Edits to a minibinder against the copper chaperone PCu(A)C

The target was the copper chaperone PCu(A)C from Hypericibacter, possibly a single domain of it.

Target sequence: MIVRDMLGGFLALFIAVASAGQAHHYKQGPIEIDNPWARATVTAAPNGVAFVSLTNTGSEPDQLTDVASPAADMAQVHDMKVENDVMQMWLVGHVDLPAGGTVALAPNGLHIMLLGLKKPLAVGETFPLTLTFKKAGSITVDVTVEPMGATEPSQGG

Starting binder: MRVASLTVTARIDADGDLHIRIEETDPDGTRRTHRVRLTGRFSSDVDPNDLADLAMALAYLLRRRRR

In silico complex, binder last:
Amino acid sequence: MIVRDMLGGFLALFIAVASAGQAHHYKQGPIEIDNPWARATVTAAPNGVAFVSLTNTGSEPDQLTDVASPAADMAQVHDMKVENDVMQMWLVGHVDLPAGGTVALAPNGLHIMLLGLKKPLAVGETFPLTLTFKKAGSITVDVTVEPMGATEPSQGG
Amino acid sequence: MRVASLTVTARIDADGDLHIRIEETDPDGTRRTHRVRLTGRFSSDVDPNDLADLAMALAYLLRRRRR
């Protein structure tokens, strides 16, 4: 009589995919990319908004020239201001990244508009965003979705 | 949406109505202006990014209705 234990075949499947709750930091050449995040959207929202901090640690200026995501039909960088209770917003062709400087894409200023969302952005999910720099090239980062109305990324994403 | 330039202006009047103006120029130089007034009770302390999101939602929907 031969008794066999069938336990060995399931051991490799128990590697849990741990979702790290740490702040996201990326680097593309001298460009550091910190805490890419977006606001959650309601089901019917056609657009979303994303934010990120960009630091050029190099000795030469660079530019953010394009943004794209499969989460949307198109992405654009916009800037905005409020003067005399009037909000103004406009399309930005590129974002200058001075040598040694930090540029924040944040609420009430420069931001990434995601036009024609494929799916609603849900809290706790991530989606890819590709940033293209004139000199440093392209990198894809994971954007963390924060609650609607958030003004900053939560710690750990 | 392929535009050469885009400017959006939004304000909330004393009655709480939202006024949006969207000015676009296509790459071929064609200019378009859209003016939208949404009656409601919009708060004057609404987040400017929410105004921007709403204005762009309207712009996006208006463009999808074109053939």

All structures and outcomes described here were computed, with each design judged at its predicted interface, and none was measured.

The first candidate combined A10I and D53A, and predicted binding was essentially unchanged. On the binder's first strand, Ile10 kept alanine's backbone hydrogen bond and packing with target Met87. In the helix, Ala53 only grazed target Asn47 and Met113, as aspartate had. The starting design remained the baseline.

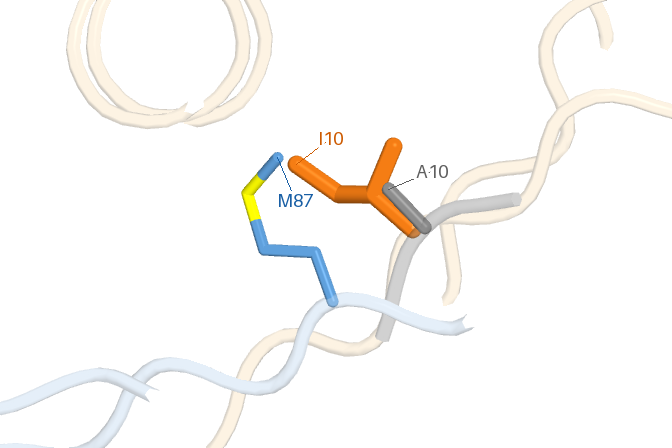
A10I beside target Met87, with the old side chain gray, the new one orange and target residues blue. Dashes in these pictures mark polar contacts in a single prediction; the text follows the consensus of the predictions, so the two can differ.

With M1K, L6F, A10V and D50A, the second candidate was expected to be a weaker binder. It could not be placed reliably on the target, so its contacts were unknown. Binder Leu6 and Ala10 had paired with the target's backbone, and Asp50 had formed a salt bridge to target Arg39, which alanine cannot do.

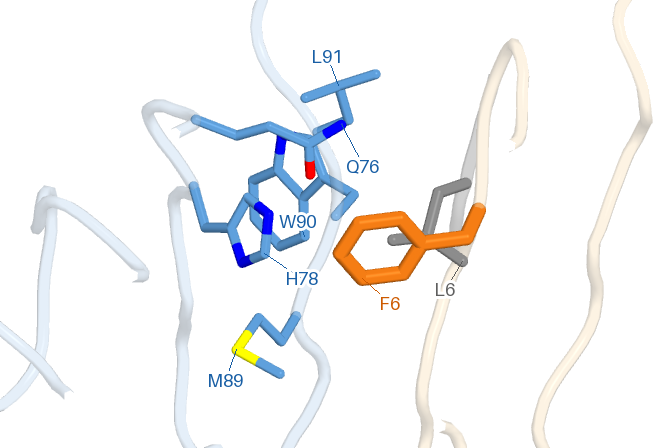
L6F near target Gln76, His78, Met89, Trp90 and Leu91.

L6P, D47E and Y60M were predicted to be strongly deleterious, and the binder's placement was again uncertain. Proline lacks an amide hydrogen and fits strands poorly, so it may have disrupted the pairing with target Leu91. The other edits replaced a loop aspartate bridged to target Arg39 and a helix tyrosine resting on target Pro46 and Gly116.

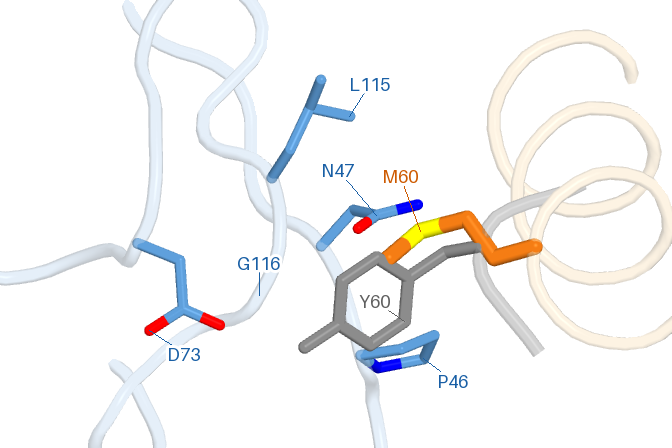
Y60M near target Pro46, Asn47, Asp73, Leu115 and Gly116.

For L6I with A52S, predicted binding was reduced. No dependable model of the complex emerged. Binder Ala52 had nestled against target Met87 and Met89, greasy neighbors that may suit a hydroxyl poorly, although the strand edit could equally have been responsible.

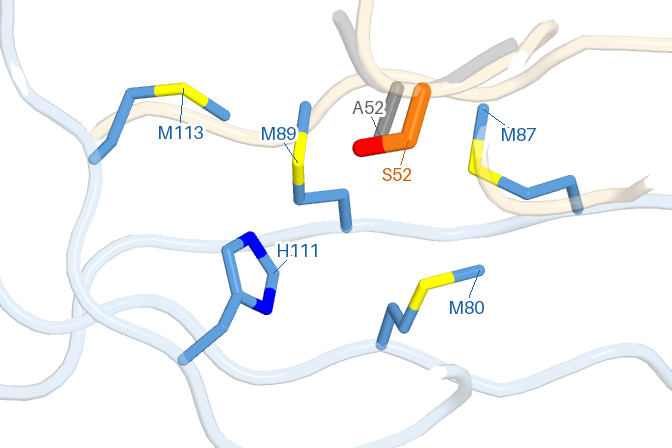
A52S among target Met80, Met87, Met89, His111 and Met113.

The fifth candidate carried N49Q and D53E and was expected to be a much stronger binder. Each edit lengthened a helix side chain by one methylene. Gln49 kept asparagine's contacts with target Pro107 and the Asn108 backbone, added hydrogen bonding to Asn108, and reached Arg39 and Phe51. Where aspartate had made little contact, Glu53 formed a salt bridge with target Arg39 and packed against Val49. Extra reach with the same functional groups probably explained the gain, though the edits' shares could not be separated. This became the baseline.

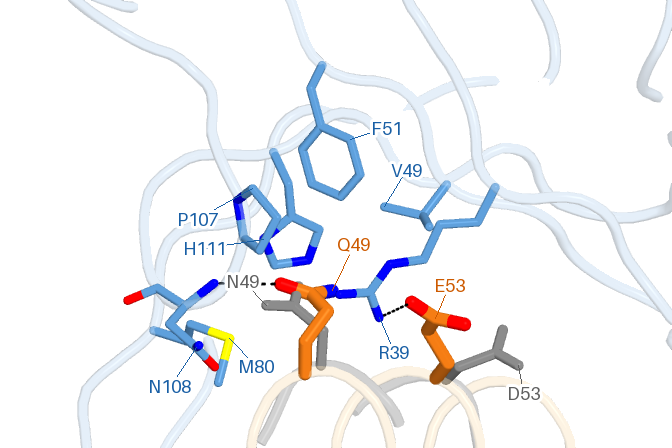
N49Q and D53E with target Arg39, Val49, Phe51, Pro107 and Asn108.

D50T and A57S together were predicted to be neutral. Binder Thr50 replaced the salt bridge to target Arg39 with a hydrogen bond, while Ser57 still lay against target Pro46. A charge at position 50 thus seemed dispensable, perhaps because binder Asp47 and Glu53 also served that arginine. Neither edit was kept.

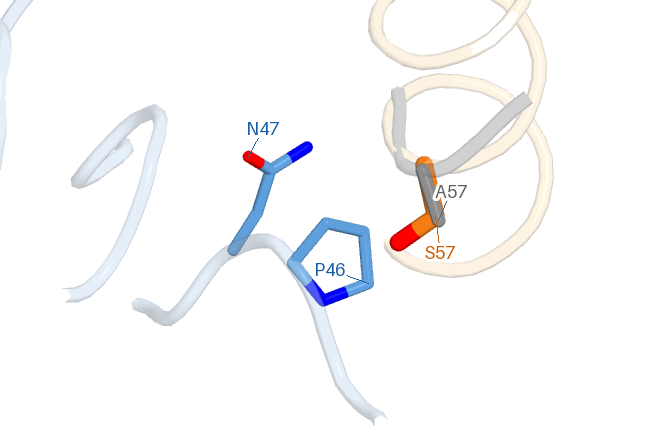
A57S beside target Pro46 and Asn47.

Next came R2N, T7I, I20V and V46I, and predicted binding was improved. Of these positions, only 7 gained a contact: isoleucine packed against target Gln88, whereas threonine had merely brushed Met89 and Trp90. Isoleucine suits a strand and offers more nonpolar surface, making it a plausible but unproven contributor. Elsewhere, binder Tyr60 gained packing on target Asn47 and Ala10 lost its packing on target Met87. All four edits entered the baseline.

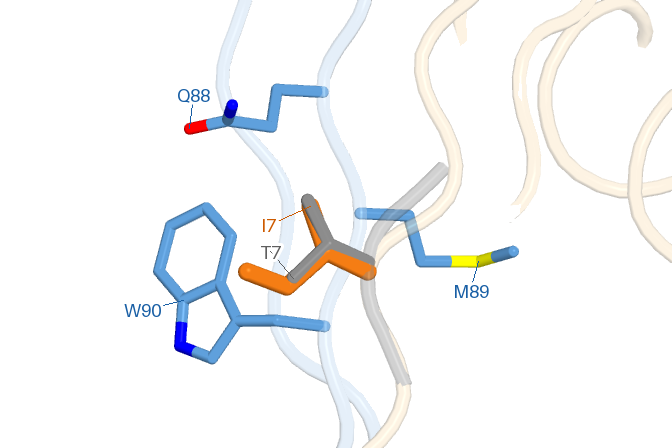
T7I beside target Gln88, Met89 and Trp90.

The eighth candidate, with T9H, A10I, A57S and Y60R, was expected to be a far weaker binder. His9 and Ile10 added packing along the target strand, and Ser57 traded target Pro46 for a hydrogen bond to Asn47. Arg60 formed a salt bridge with target Asp73 but gave up tyrosine's packing on Pro46, Asn47, Leu115 and Gly116. Since A10I and A57S had appeared in neutral candidates, losing the ring was a likely cause. An exposed ion pair often repays little of the cost of lost packing.

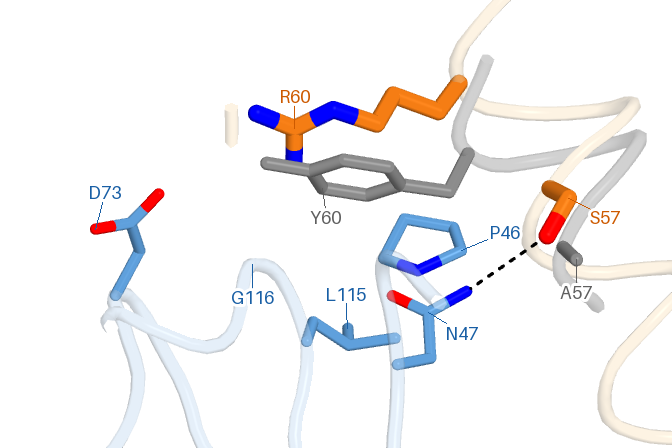
Y60R and A57S near target Pro46, Asn47, Asp73, Leu115 and Gly116.

Pairing D47L with A57G reduced predicted binding. Binder Leu47 could not keep the salt bridge to target Arg39, and Gly57 lacked the methyl group that had rested on target Pro46. Glycine also tends to destabilize a helix.

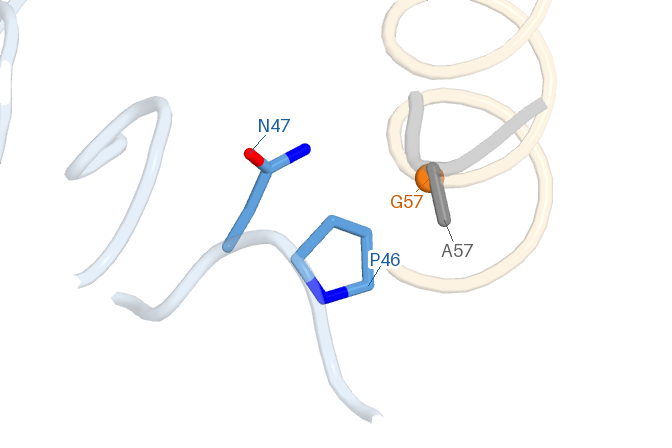
A57G beside target Pro46 and Asn47.

I7Q, L51Y, M56Y and Y60D were predicted to be highly deleterious. Gln7 and Tyr51 lost their packing on target Gln88 and Met87, respectively. Tyr56 still touched target Met89 and Leu115 but lost His78, Met113 and the hydrogen bond to Asn47, suggesting that a rigid ring fitted less well than flexible methionine. Asp60 made no lasting contact, and binder Glu53 lost its bridge to target Arg39.

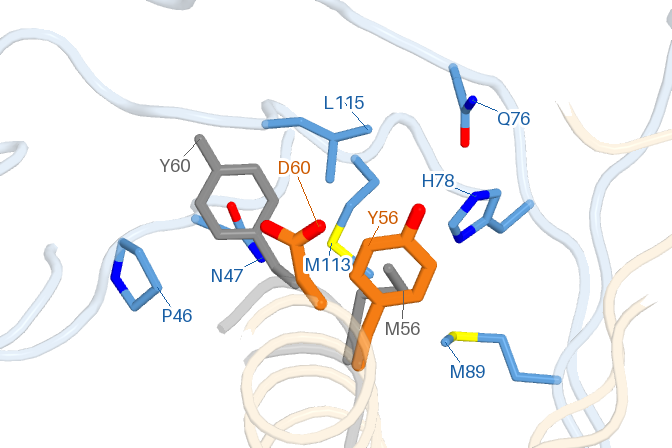
M56Y and Y60D near target Pro46, Asn47, His78, Met89, Met113 and Leu115.

The eleventh candidate introduced D47E, L58V and R65A, which were predicted to be beneficial. The contacts did not explain this: Glu47 gave up the salt bridge to target Arg39, and helix positions 58 and 65 had no consistent contact before or after. That bridge was evidently not essential, so its loss alone may not have accounted for the ninth candidate's result. The three edits joined the baseline.

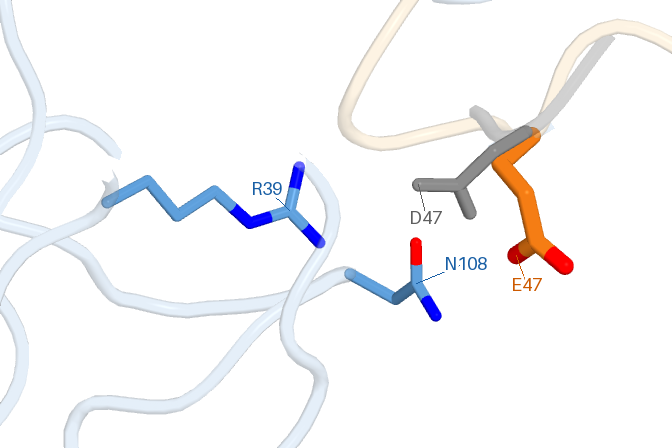
D47E near target Arg39 and Asn108.

With L6A, V8I, E47A and L61I, predicted binding fell. Ile8 preserved valine's contacts with target Met89, and position 47 remained out of contact. However, Ala6 lost the backbone hydrogen bond to target Leu91, and Ile61 drew away from target Pro46. Binder Met1 also lost its hydrogen bond to target Gln76, suggesting that the start of the strand had loosened.

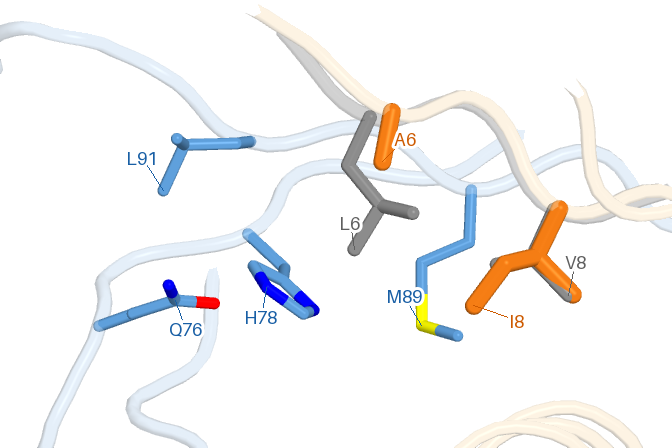
V8I and L6A near target Gln76, His78, Met89 and Leu91.

A4W, I7N and Q49L gave what was expected to be a weaker binder. Trp4 gained contacts with target Gln76 and Leu115, and Asn7 exchanged packing on target Gln88 for a hydrogen bond. Leu49 packed much as glutamine had, but without a side-chain amide it lost the bond to the target's Asn108 backbone. Shape alone may have been insufficient there, though binder Val8 also lost its packing on target Met89.

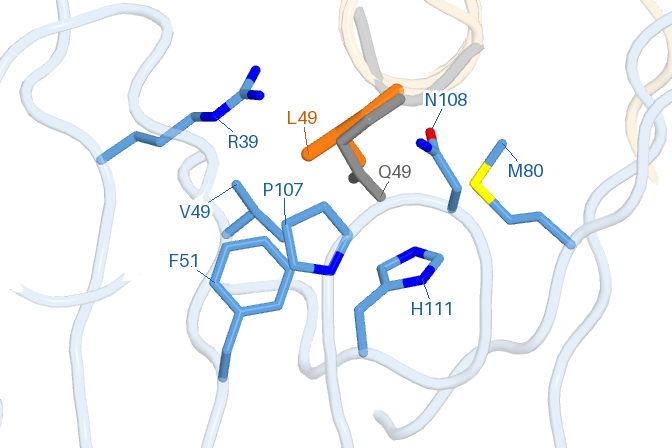
Q49L among target Arg39, Phe51, Pro107 and Asn108.

The fourteenth candidate contained A4F, L6T and A10K, and predicted binding was sharply reduced. The binder's strand slipped by two residues: Phe4, Thr6 and Val8 now paired with target Leu91, Met89 and Met87, formerly the partners of positions 6, 8 and 10. Lys10 was left without a steady partner, and Ile7 lost target Gln88. Backbone pairing survived, but apparently in a less favorable register.

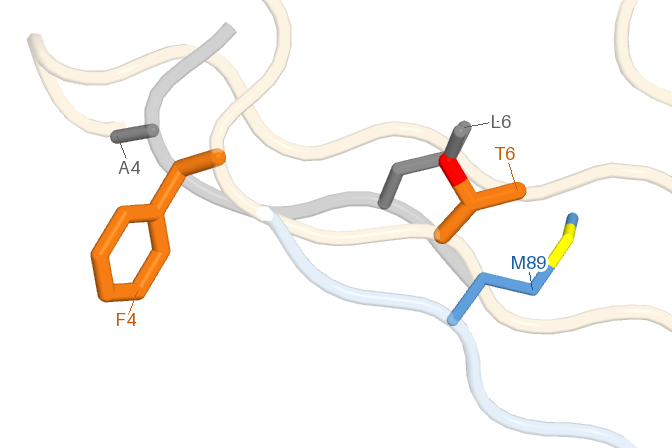
L6T and A4F with target Met89, the old binder overlaid on the new pose.

The helix edits E53D, A55S, A57P and L61H were predicted to be severely deleterious. Asp53 lost both the salt bridge to target Arg39 and the packing on Val49, consistent with a need for glutamate's length, and a new bridge from binder Glu47 did not make up for it. Ser55 stayed marginal, and His61 left target Pro46. Pro57 still touched that residue but may have distorted the helix, since neighboring Met56 lost its backbone hydrogen bond to target Asn47.

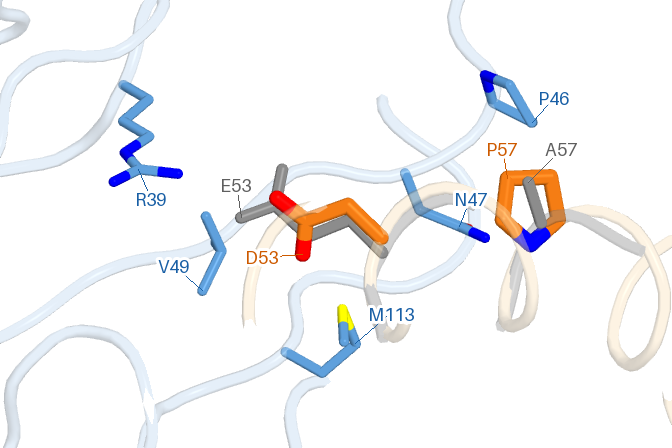
E53D and A57P near target Arg39, Pro46, Asn47, Val49 and Met113.

Predicted binding was also reduced by I7L, V8A, D50N and A57N. Leu7 no longer packed on target Gln88, while Ala8 retained its contacts with target Met89 using a smaller side chain. Asn50 made a hydrogen bond to target Arg39 in place of the salt bridge, and Asn57 added one to target Asn47. As an uncharged residue at position 50 had been tolerated earlier, thinner strand packing was a reasonable suspect.

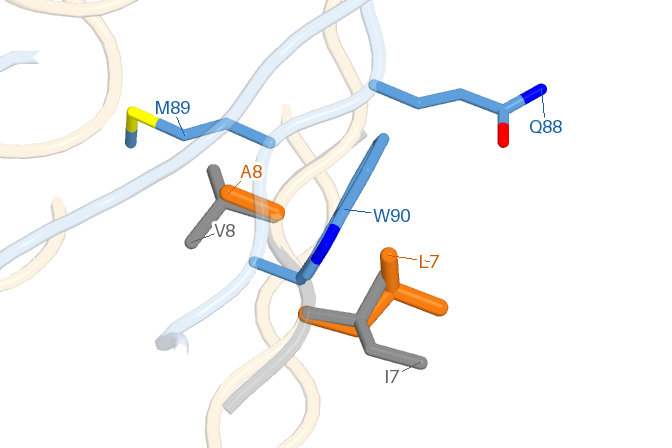
V8A and I7L beside target Gln88, Met89 and Trp90.

Combining I7L, Q49H and L61K yielded a design expected to bind more weakly. Leu7 moved from target Gln88 to Trp90, while Lys61 kept contact with target Pro46. His49 hydrogen-bonded to target Arg39 but lost Phe51 and glutamine's bond to the Asn108 backbone. Binder Asp50 also lost its salt bridge, so the imidazole may have disturbed the arrangement around the arginine.

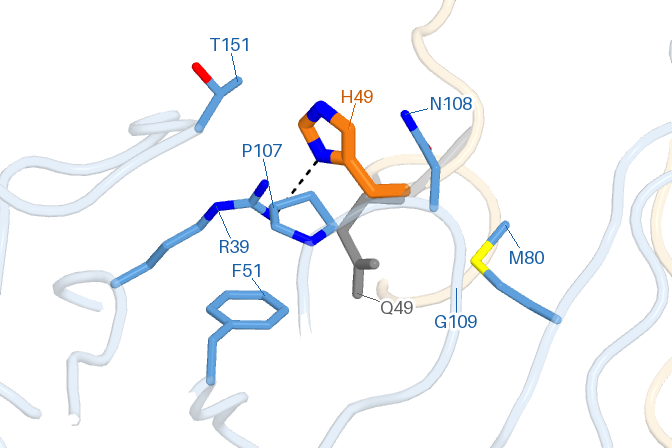
Q49H among target Arg39, Phe51, Pro107 and Asn108.

V8S, Q49Y, L51W and M56Y greatly reduced predicted binding. The model could not settle on a trustworthy placement. Three large rings on the helix may have crowded the interface, while serine put a polar group where binder Val8 had met target Met89.

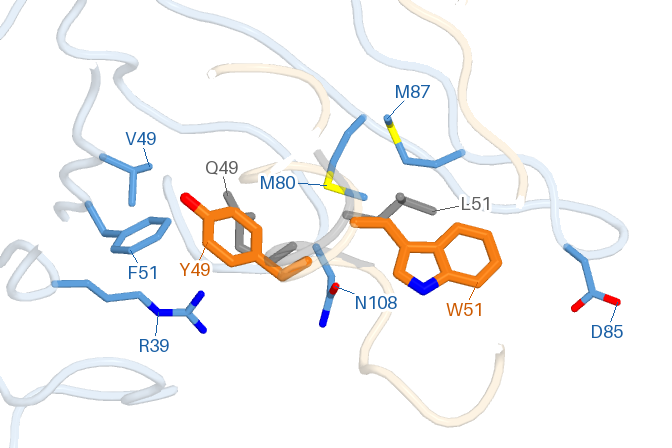
Q49Y and L51W near target Arg39, Phe51, Met80, Met87 and Asn108.

The best design overall was the eleventh candidate, carrying R2N, T7I, I20V, V46I, D47E, N49Q, D53E, L58V and R65A. Its interface was modelled with confidence, and it was expected to be a much stronger binder than the starting design.

Final binder: MNVASLIVTARIDADGDLHVRIEETDPDGTRRTHRVRLTGRFSSDIEPQDLAELAMAVAYLLRRARR

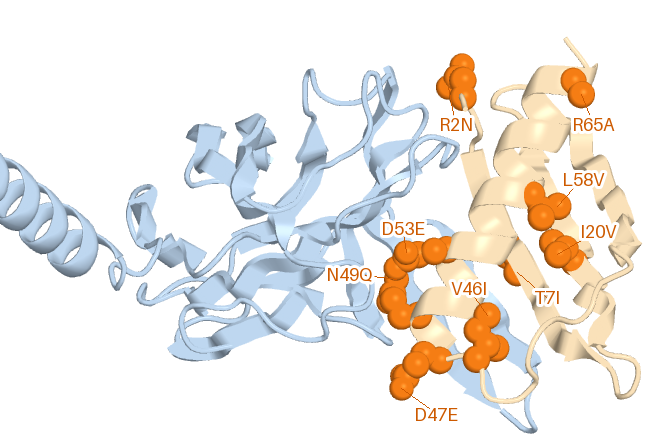
The final complex, with the target pale blue, the binder pale orange and side chains changed from the start as orange spheres.

For this target, the predictions favored a strand and a helix working together. In the strand, binder Leu6, Val8 and Ala10 paired with the backbones of target Leu91, Met89 and Met87, with Ile7 packed on Gln88. In the helix, they favored long polar side chains around target Arg39: glutamine at 49, which also reached Phe51 and the Asn108 backbone, and glutamate at 53. Salt bridges from binder positions 47 and 50 each appeared optional. Nonpolar Leu51, Ala52 and Met56 covered the target's methionine-rich surface, while a small residue at 57, the Tyr60 ring and Leu61 met target Pro46.

The predictions disfavored designs with proline in the strand or helix, a replacement for binder Leu6 or Gln49, bulky rings at 51 and 56, or a charged residue in place of Tyr60. Because edits always came in groups, these preferences were inferred for individual positions rather than isolated.